Scientist: The target is a lipocalin/cytosolic fatty-acid binding domain-containing protein from Emiliania huxleyi: MPSAVKDVEIAEGVVTHTYTLLKMIKVKQTLDPAATEPVEGSENGDRVLLLARWDADTCSLVFHKTFPDRQLVETMTNAVSEDGATMTVTLTTTSKGGQSVTTVDTFSRARDSKRWSSG

The starting binder is a nanobody: EVKLVESGGGLVQPGGSLRLSCAASGSSGMPNRQGWYRQTPGKQRDLVADIFLGDIIMYGDSVKGRFTISRDNTKNTVYLQMNSLKPEDTAVYYCYGSYPFMPAYWGQGTQVTVSS

Here is the predicted structure of the unmutated complex.
């Protein structure tokens, strides 16, 4: 994913992540990982359900985007390395019929920065 | 950067056929979601057809049975075969695509006019 920047912010118990692509296009999602109910939204005419959770076993922040009318799920897993210098972002799309596509991207940061950059 | 280029629009008589093409160029392969919307002046874009993962397809109600979307992964191209065209199909047809958790990106549009 060339020319990408990822910011992660935790405020008021919610996690915001932002991709900045091509310096002008941003994807911003703000979700509460403690929420038990998904947030309902719309994307290009589809109803979507959004949920974030912390996965303590893998030390990962996981976002799920479900398209109930199409019976598919998009998942973004954000895992920070033990030294805190690298974030691995795994994007998976899975259909009820078992078809799946996965991509993995790696981001790095300067110490104590909230900003992650891809290669 | 990904660019989408539509082609195949034009003027056709009612009952005729057209085939639209949408070629993706750039550093990436095919987006996970690709499709076509259409727009008449003063109205919102309406879904015509789209395809997830190359085989999960949805059509707008007004085009079911008349239009067929398909994808050729070797050419990075999505096609819309439009048969039995009606005057109400007149619109600008926009190709679009997206990757997971990314905003959709759109072509510039191609005009389809169905008229005697």
């Amino acid at each position: 994913m060339p020319s990408a920047v990822k910011d992660v912010e935790i405020a008021e118990g919610v996690v915001t992540h932002t991709y900045t692509l091509l310096k002008m296009i941003k994807v911003k999602q703000t979700l509460d990982p403690a929420a038990t109910e998904p947030v309902e939204g719309s994307e290009n005419g589809d109803r979507v359900l959004l949920l974030a959770r912390w996965d303590a076993d893998t030390c990962s922040l996981v976002f799920h985007k479900t398209f109930p009318d199409r019976q598919l799920v998009e998942t973004m897993t954000n895992a920070v390395s033990e030294d805190g210098a690298t974030m691995t972002v795994t994007l998976t799309t899975t259909s009820k019929g078992g078809q799946s596509v996965t991509t993995v991207d790696t981001f790095s940061r300067a110490r104590d920065s909230k900003r992650w950059s891809s290669g | 950067e990904v660019k989408l280029v539509e082609s195949g629009g034009g003027l056709v008589q009612p009952g005729g056929s057209l085939r639209l093409s949408c070629a993706a160029s750039g550093s990436s392969g095919m987006p996970n979601r690709q499709g076509w919307y259409r727009q008449t002046p003063g109205k919102q874009r309406d879904l015509v057809a789209d395809i997830f993962l190359g085989d999960i397809i949805m059509y707008g109600d007004s085009v079911k049975g008349r239009f067929t979307i398909s994808r050729d992964n070797t050419k990075n191209t999505v096609y819309l075969q439009m048969n039995s065209l009606k005057p109400e199909d007149t619109a600008v047809y926009y190709c679009y695509g997206s990757y997971p958790f990314m905003p959709a990106y759109w072509g510039q549009g191609t005009q389809v006019t169905v008229s005697s």

Where do they meet?

Colleague: Mostly on the target's strands. Numbering sequentially, without an antibody scheme, binder Phe101 sits against target Phe63, Lys65 and Met76, and binder Phe52 against target Phe67, Arg70 and Leu72. Binder Arg33 and Asp50 form salt bridges with target Asp46 and Arg70, respectively. All structures and outcomes here are computed, not measured.

Scientist: The first step is Leu53Trp in CDR2 with Phe101Val and Pro103Ala in CDR3. Besides Phe101's patch, this involves Leu53's contacts with target Thr93, Gln99 and Val101, and Pro103's with target Val27. Is it true that binding would be unaffected?

Colleague: No, predicted binding drops sharply, and no reliable pose emerges. Losing the aromatic ring may matter, but the three mutations aren't separated.

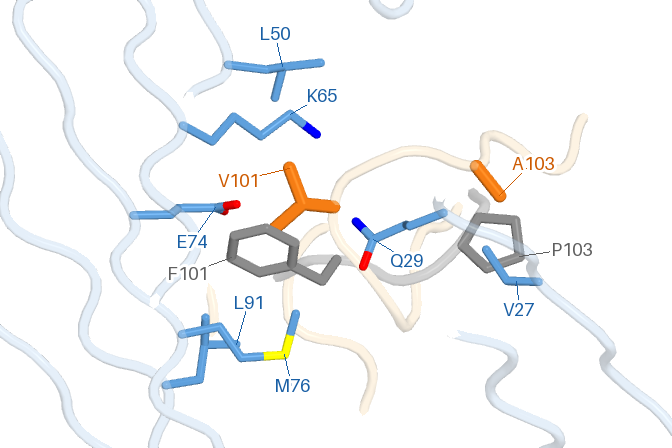
Phe101Val and Pro103Ala near target Val27, Lys65 and Met76, with old side chains gray, new ones orange and target residues blue. Throughout, dashed lines are the polar contacts of just the one model drawn; some don't hold up in repeat predictions, and the text doesn't count them.

Scientist: Arg33 in CDR1 bonds to the target's Glu43–Asp46 loop, and Ile56 in CDR2 grazes target Arg70, Leu72 and Ser95. Predict the consequence of Arg33Met, Ile56Phe and Phe101Thr.

Colleague: Much weaker engagement is expected, with no dependable placement. Removing both a salt bridge and the ring is a plausible cause.

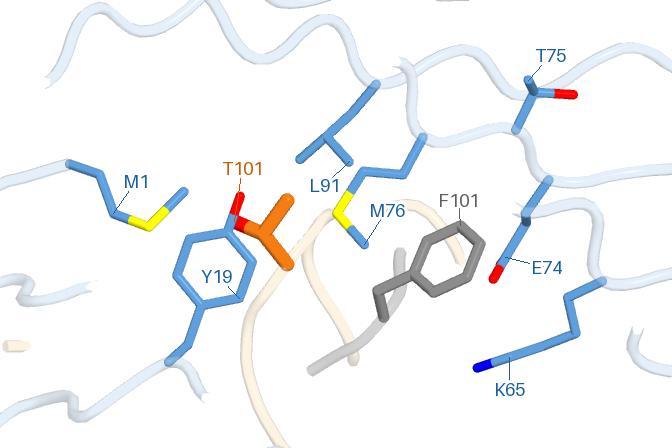
Phe101Thr overlaid on the earlier pose, near target Lys65, Glu74 and Met76.

Scientist: Would Leu53Val alone, beside target Thr93, Gln99 and Val101, hurt the binder's grip?

Colleague: No, predicted binding holds steady. Valine keeps the Thr93 and Val101 contacts but loses a backbone hydrogen bond to Gln99, perhaps offset by new packing nearby. The starting sequence remains the working design.

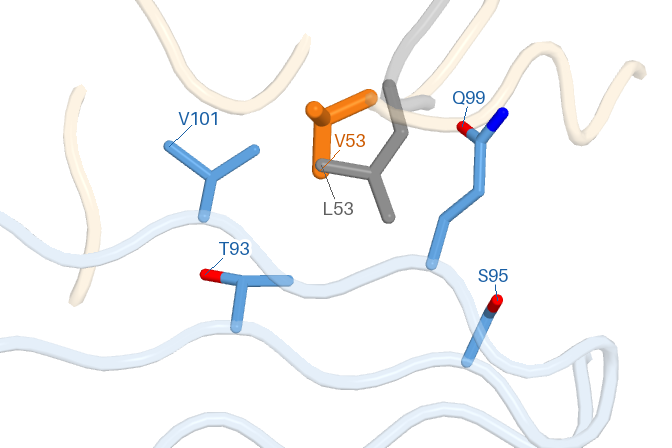
Leu53Val near target Thr93, Gln99 and Val101.

Scientist: Binder Asp55 brushes target Gln99, Pro100 rests on target Glu74, and Met102 on target Met1, Tyr19 and Val27. Classify the effect of Asp55Gly, Pro100Ala and Met102Ser on binding.

Colleague: Decreased, in the prediction. The pose shifts: Gly55 has no stable partner, Ala100 meets target Leu91, and Ser102 only skims the surface. Lost hydrophobic packing probably contributes.

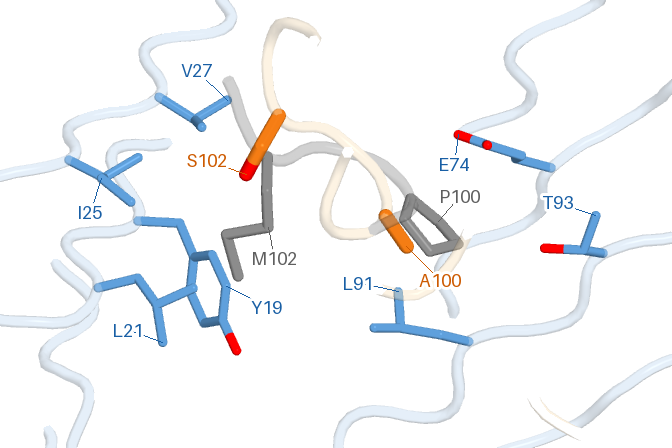
Met102Ser and Pro100Ala near target Tyr19, Val27, Glu74 and Leu91.

Scientist: Gly54 in CDR2 has no lasting target contact. What happens with Gly54Val?

Colleague: Nothing really; modelled binding is roughly unchanged, and it isn't kept. Valine grazes target Gln99, which trades a hydrogen bond with binder Leu53 for one with Asp55.

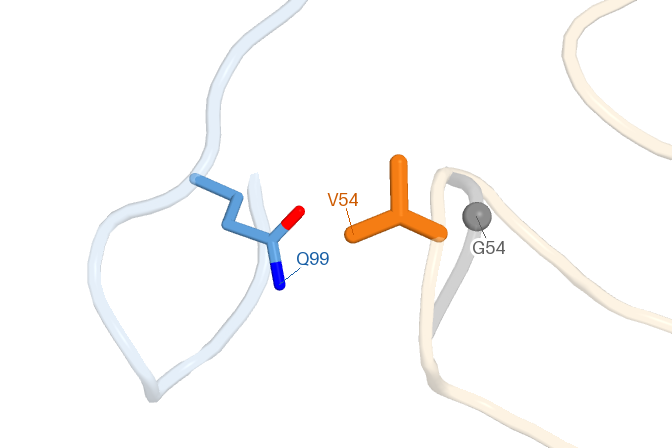
Gly54Val near target Gln99.

Scientist: Asn32 in CDR1 hydrogen-bonds to target Thr93, which binder Leu53 also touches. Is it true that Asn32Tyr with Leu53Thr would leave binding unaffected?

Colleague: No, binding is predicted to drop, and the pose is uncertain. Tyrosine may crowd the site, or threonine may pack less well.

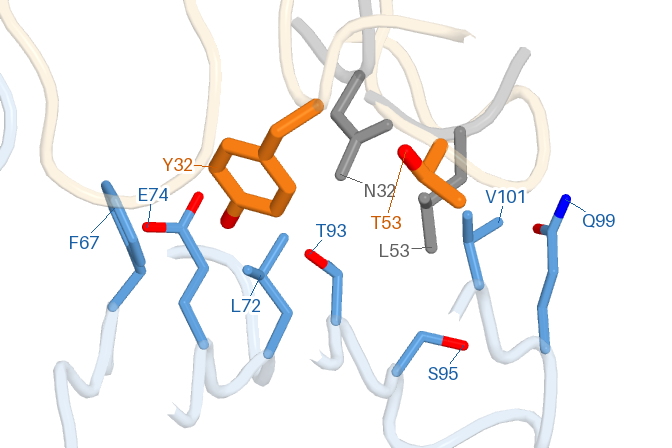
Asn32Tyr and Leu53Thr overlaid on the earlier pose, near target Glu74, Thr93 and Val101.

Scientist: Met58 in CDR2 lies against target Arg70. Predict the consequence of Met58Lys.

Colleague: Stronger engagement is expected, so it joins the working design. Lysine still touches Arg70 and adds a salt bridge to target Asp46, which presumably outweighs having two positive charges close together.

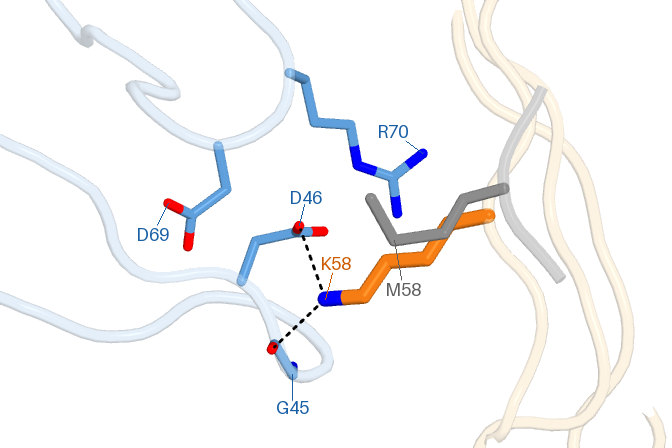
Met58Lys near target Asp46 and Arg70.

Scientist: Binder Phe101 now contacts target Phe63, Lys65, Glu74, Thr75 and Met76. Would Phe101Ala hurt the grip?

Colleague: Yes, predicted binding weakens greatly, leaving no credible pose. This isolates Phe101 and suggests its ring is an anchor that a methyl group can't replace, consistent with the earlier valine and threonine variants.

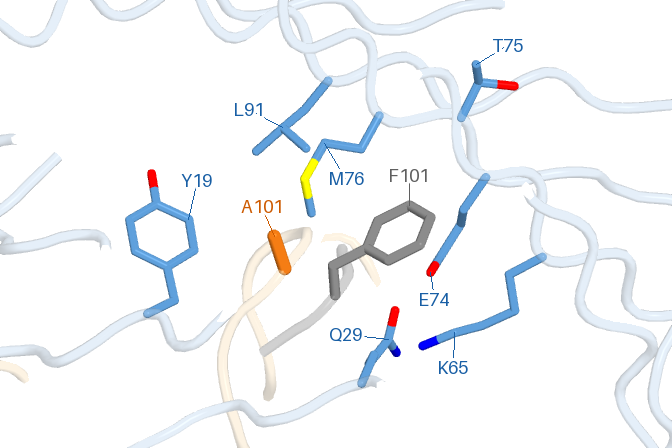
Phe101Ala overlaid on the earlier pose, near target Lys65, Glu74 and Met76.

Scientist: Binder Ile56 now leans on target Arg70. Does Ile56Val leave binding increased, decreased or unchanged?

Colleague: About unchanged, as computed. Valine makes the same contact, so the extra carbon seems dispensable. The working design keeps isoleucine.

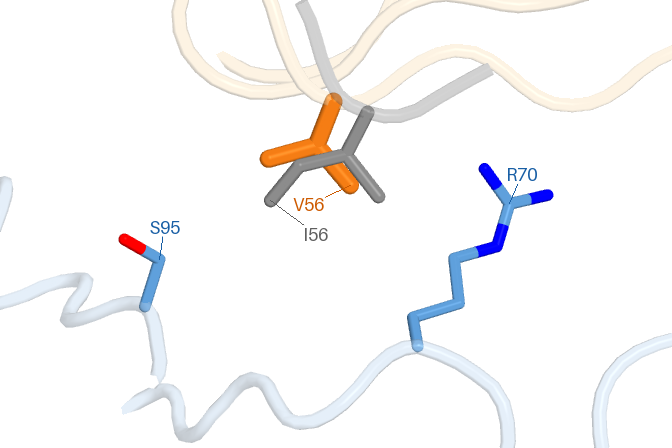
Ile56Val near target Arg70 and Ser95.

Scientist: Binder Gly29, in CDR1, and Gly54 lack steady partners, while Ile56 touches target Arg70. What happens if we combine Gly29Asn, Gly54Val and Ile56Val?

Colleague: Predicted binding improves, and all three are kept. Val54 settles against target Thr93, Ser95, Gln99 and Ser100, Val56 adds target Leu72, and Asn29 brushes target Met1. Neither valine helps alone in earlier steps, so this broader packing may depend on the combination.

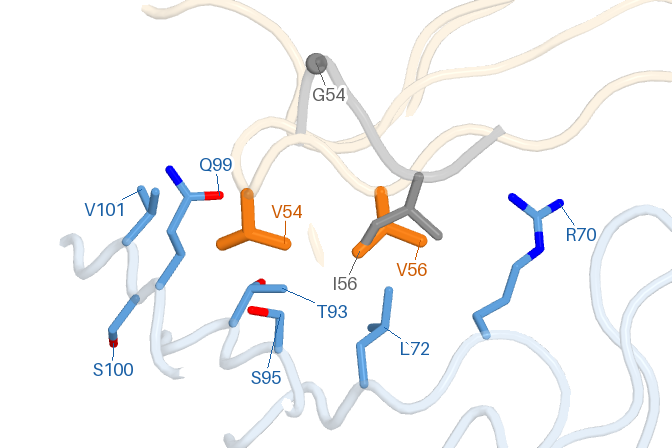
Ile56Val and Gly54Val near target Arg70, Leu72, Thr93 and Ser95.

Scientist: Binder Val56 sits on target Arg70 and Leu72. Is it true that Val56Tyr would make no difference?

Colleague: No, modelled binding falls, so valine stays. Tyrosine hydrogen-bonds to Arg70's backbone and reaches target Ser95, but leaves Leu72, while binder Val54 loses target Gln99. Its bulk probably disturbs the neighbouring fit.

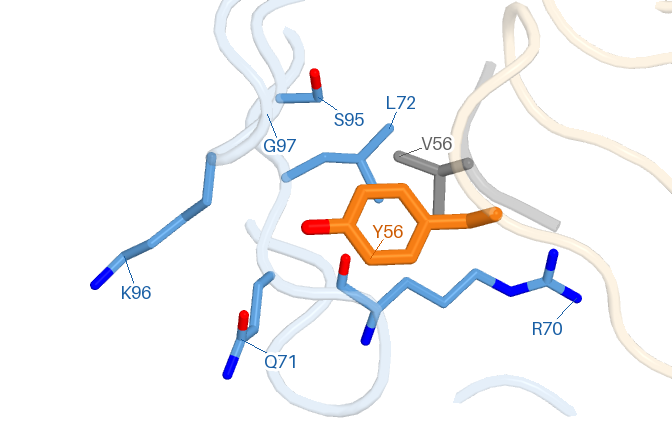
Val56Tyr near target Arg70, Leu72 and Ser95.

Scientist: Binder Leu53 now packs only against target Val101. Predict the consequence of Leu53Val in this setting.

Colleague: Stronger engagement is predicted, and it's carried forward. Valine touches the same residue, so contacts don't explain the gain. Since this mutation is neutral in the starting design, the smaller side chain may suit its new neighbour, Val54.

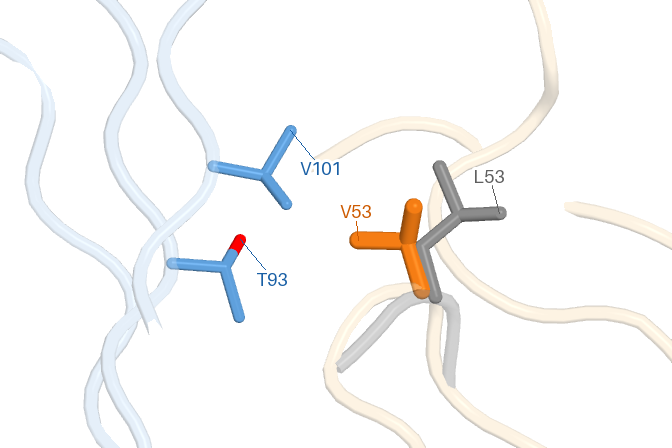
Leu53Val near target Thr93 and Val101.

Scientist: In CDR2, Phe52 covers target Phe67, Arg70 and Leu72, and Asp55 hydrogen-bonds to target Gln99. Would Phe52Met with Asp55His hurt the grip?

Colleague: Yes, predicted binding is far weaker, and neither is kept. Methionine retains only Leu72, and histidine touches Gln99 without the hydrogen bond. Either loss could be responsible.

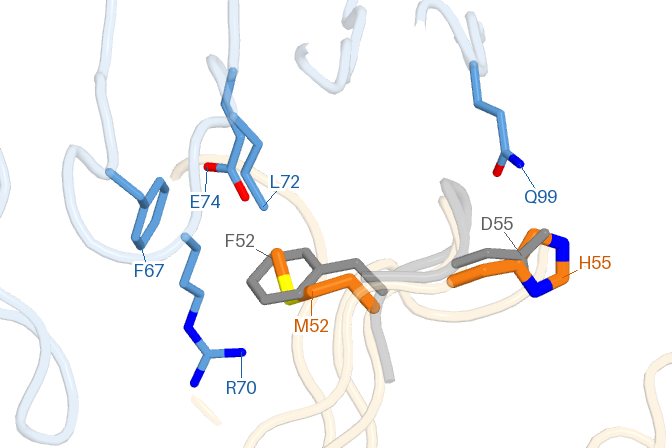
Phe52Met and Asp55His near target Phe67, Arg70, Leu72 and Gln99.

Scientist: In CDR3, Ser98 has no regular partner and Ala104 just reaches target Asn44. Classify the effect of Ser98Thr with Ala104Asn.

Colleague: Increased predicted binding; both enter the working design. Asn104 hydrogen-bonds to Asn44, Thr98 grazes it, and binder Phe101 regains target Gln29. Pairing the two amides plausibly helps, though neither mutation is tested alone.

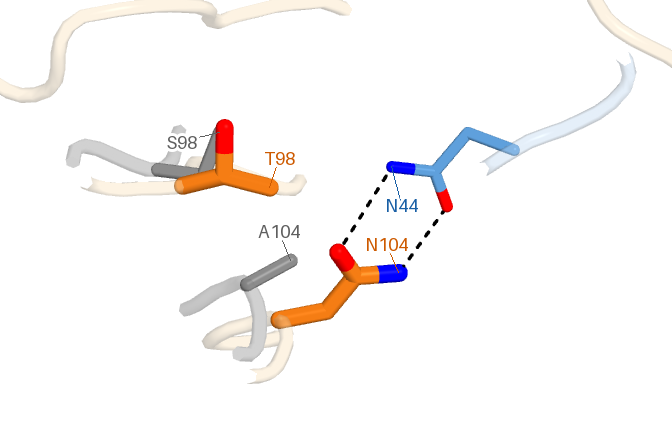
Ala104Asn and Ser98Thr near target Asn44.

Scientist: Binder Asn104 holds that bond, Phe52 covers its usual patch, and Tyr105 skims target Leu21. What happens with Phe52Met, Asn104Asp and Tyr105Arg?

Colleague: Computed binding gets much weaker, so none is kept. The binder shifts, Met52 misses target Phe67, Asp104 loses the hydrogen bond, and Arg105 finds no steady partner. Both Phe52Met variants lose Phe67, suggesting, without proving, that aromatic packing matters there.

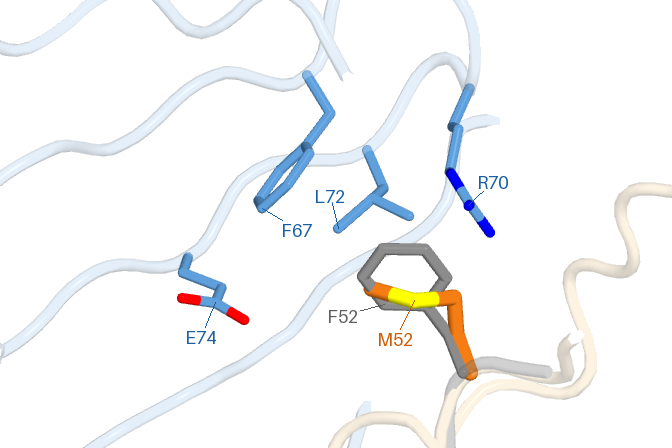
Phe52Met near target Phe67, Arg70 and Leu72.

Scientist: Tyr99 in CDR3 lightly touches target Met1. Is it true that Tyr99Phe would leave binding unaffected?

Colleague: Yes, essentially unaffected in the prediction. Phenylalanine makes no persistent contact, and the hydroxyl appears to contribute little. Tyrosine stays.

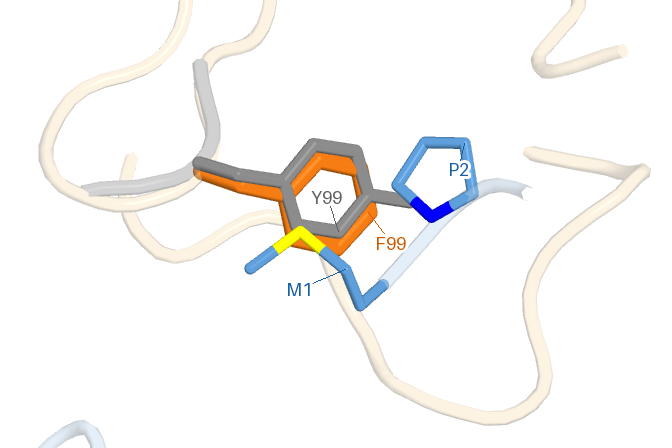
Tyr99Phe near target Met1 and Pro2.

Scientist: Which design is best overall?

Colleague: The one carrying Gly29Asn, Leu53Val, Gly54Val, Ile56Val, Met58Lys, Ser98Thr and Ala104Asn. Its predicted binding is far better than the start's, with moderate confidence in the interface: EVKLVESGGGLVQPGGSLRLSCAASGSSNMPNRQGWYRQTPGKQRDLVADIFVVDVIKYGDSVKGRFTISRDNTKNTVYLQMNSLKPEDTAVYYCYGTYPFMPNYWGQGTQVTVSS

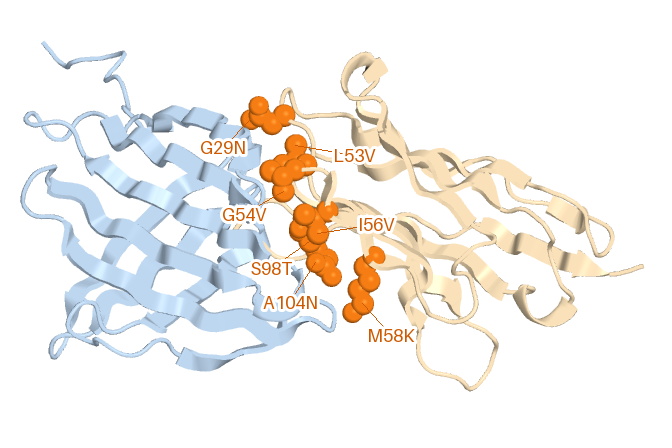
The final complex, with the target pale blue, the binder pale orange and mutated side chains as orange spheres.

Scientist: What does this target want from a binder?

Colleague: The predictions favor an aromatic anchor at binder position 101, against target Phe63, Lys65 and Met76, and probably another at 52, against target Phe67, Arg70 and Leu72. They favor compact valines together at 53, 54 and 56, covering target Val101, Thr93 and Leu72.

Around the target's Asn44–Asp46 loop, they favor polar partners: binder Arg33, Tyr37, Asn104 and Lys58, although the lysine's salt bridge is absent from the final model. Binder Asn32 and Asp55 supply further hydrogen bonds, and Asp50 pairs with target Arg70.

They argue against shrinking Phe101 or placing tyrosine at 56. Less certainly, because those mutations come in groups, they also argue against replacing Phe52 or stripping the packing from Pro100 and Met102.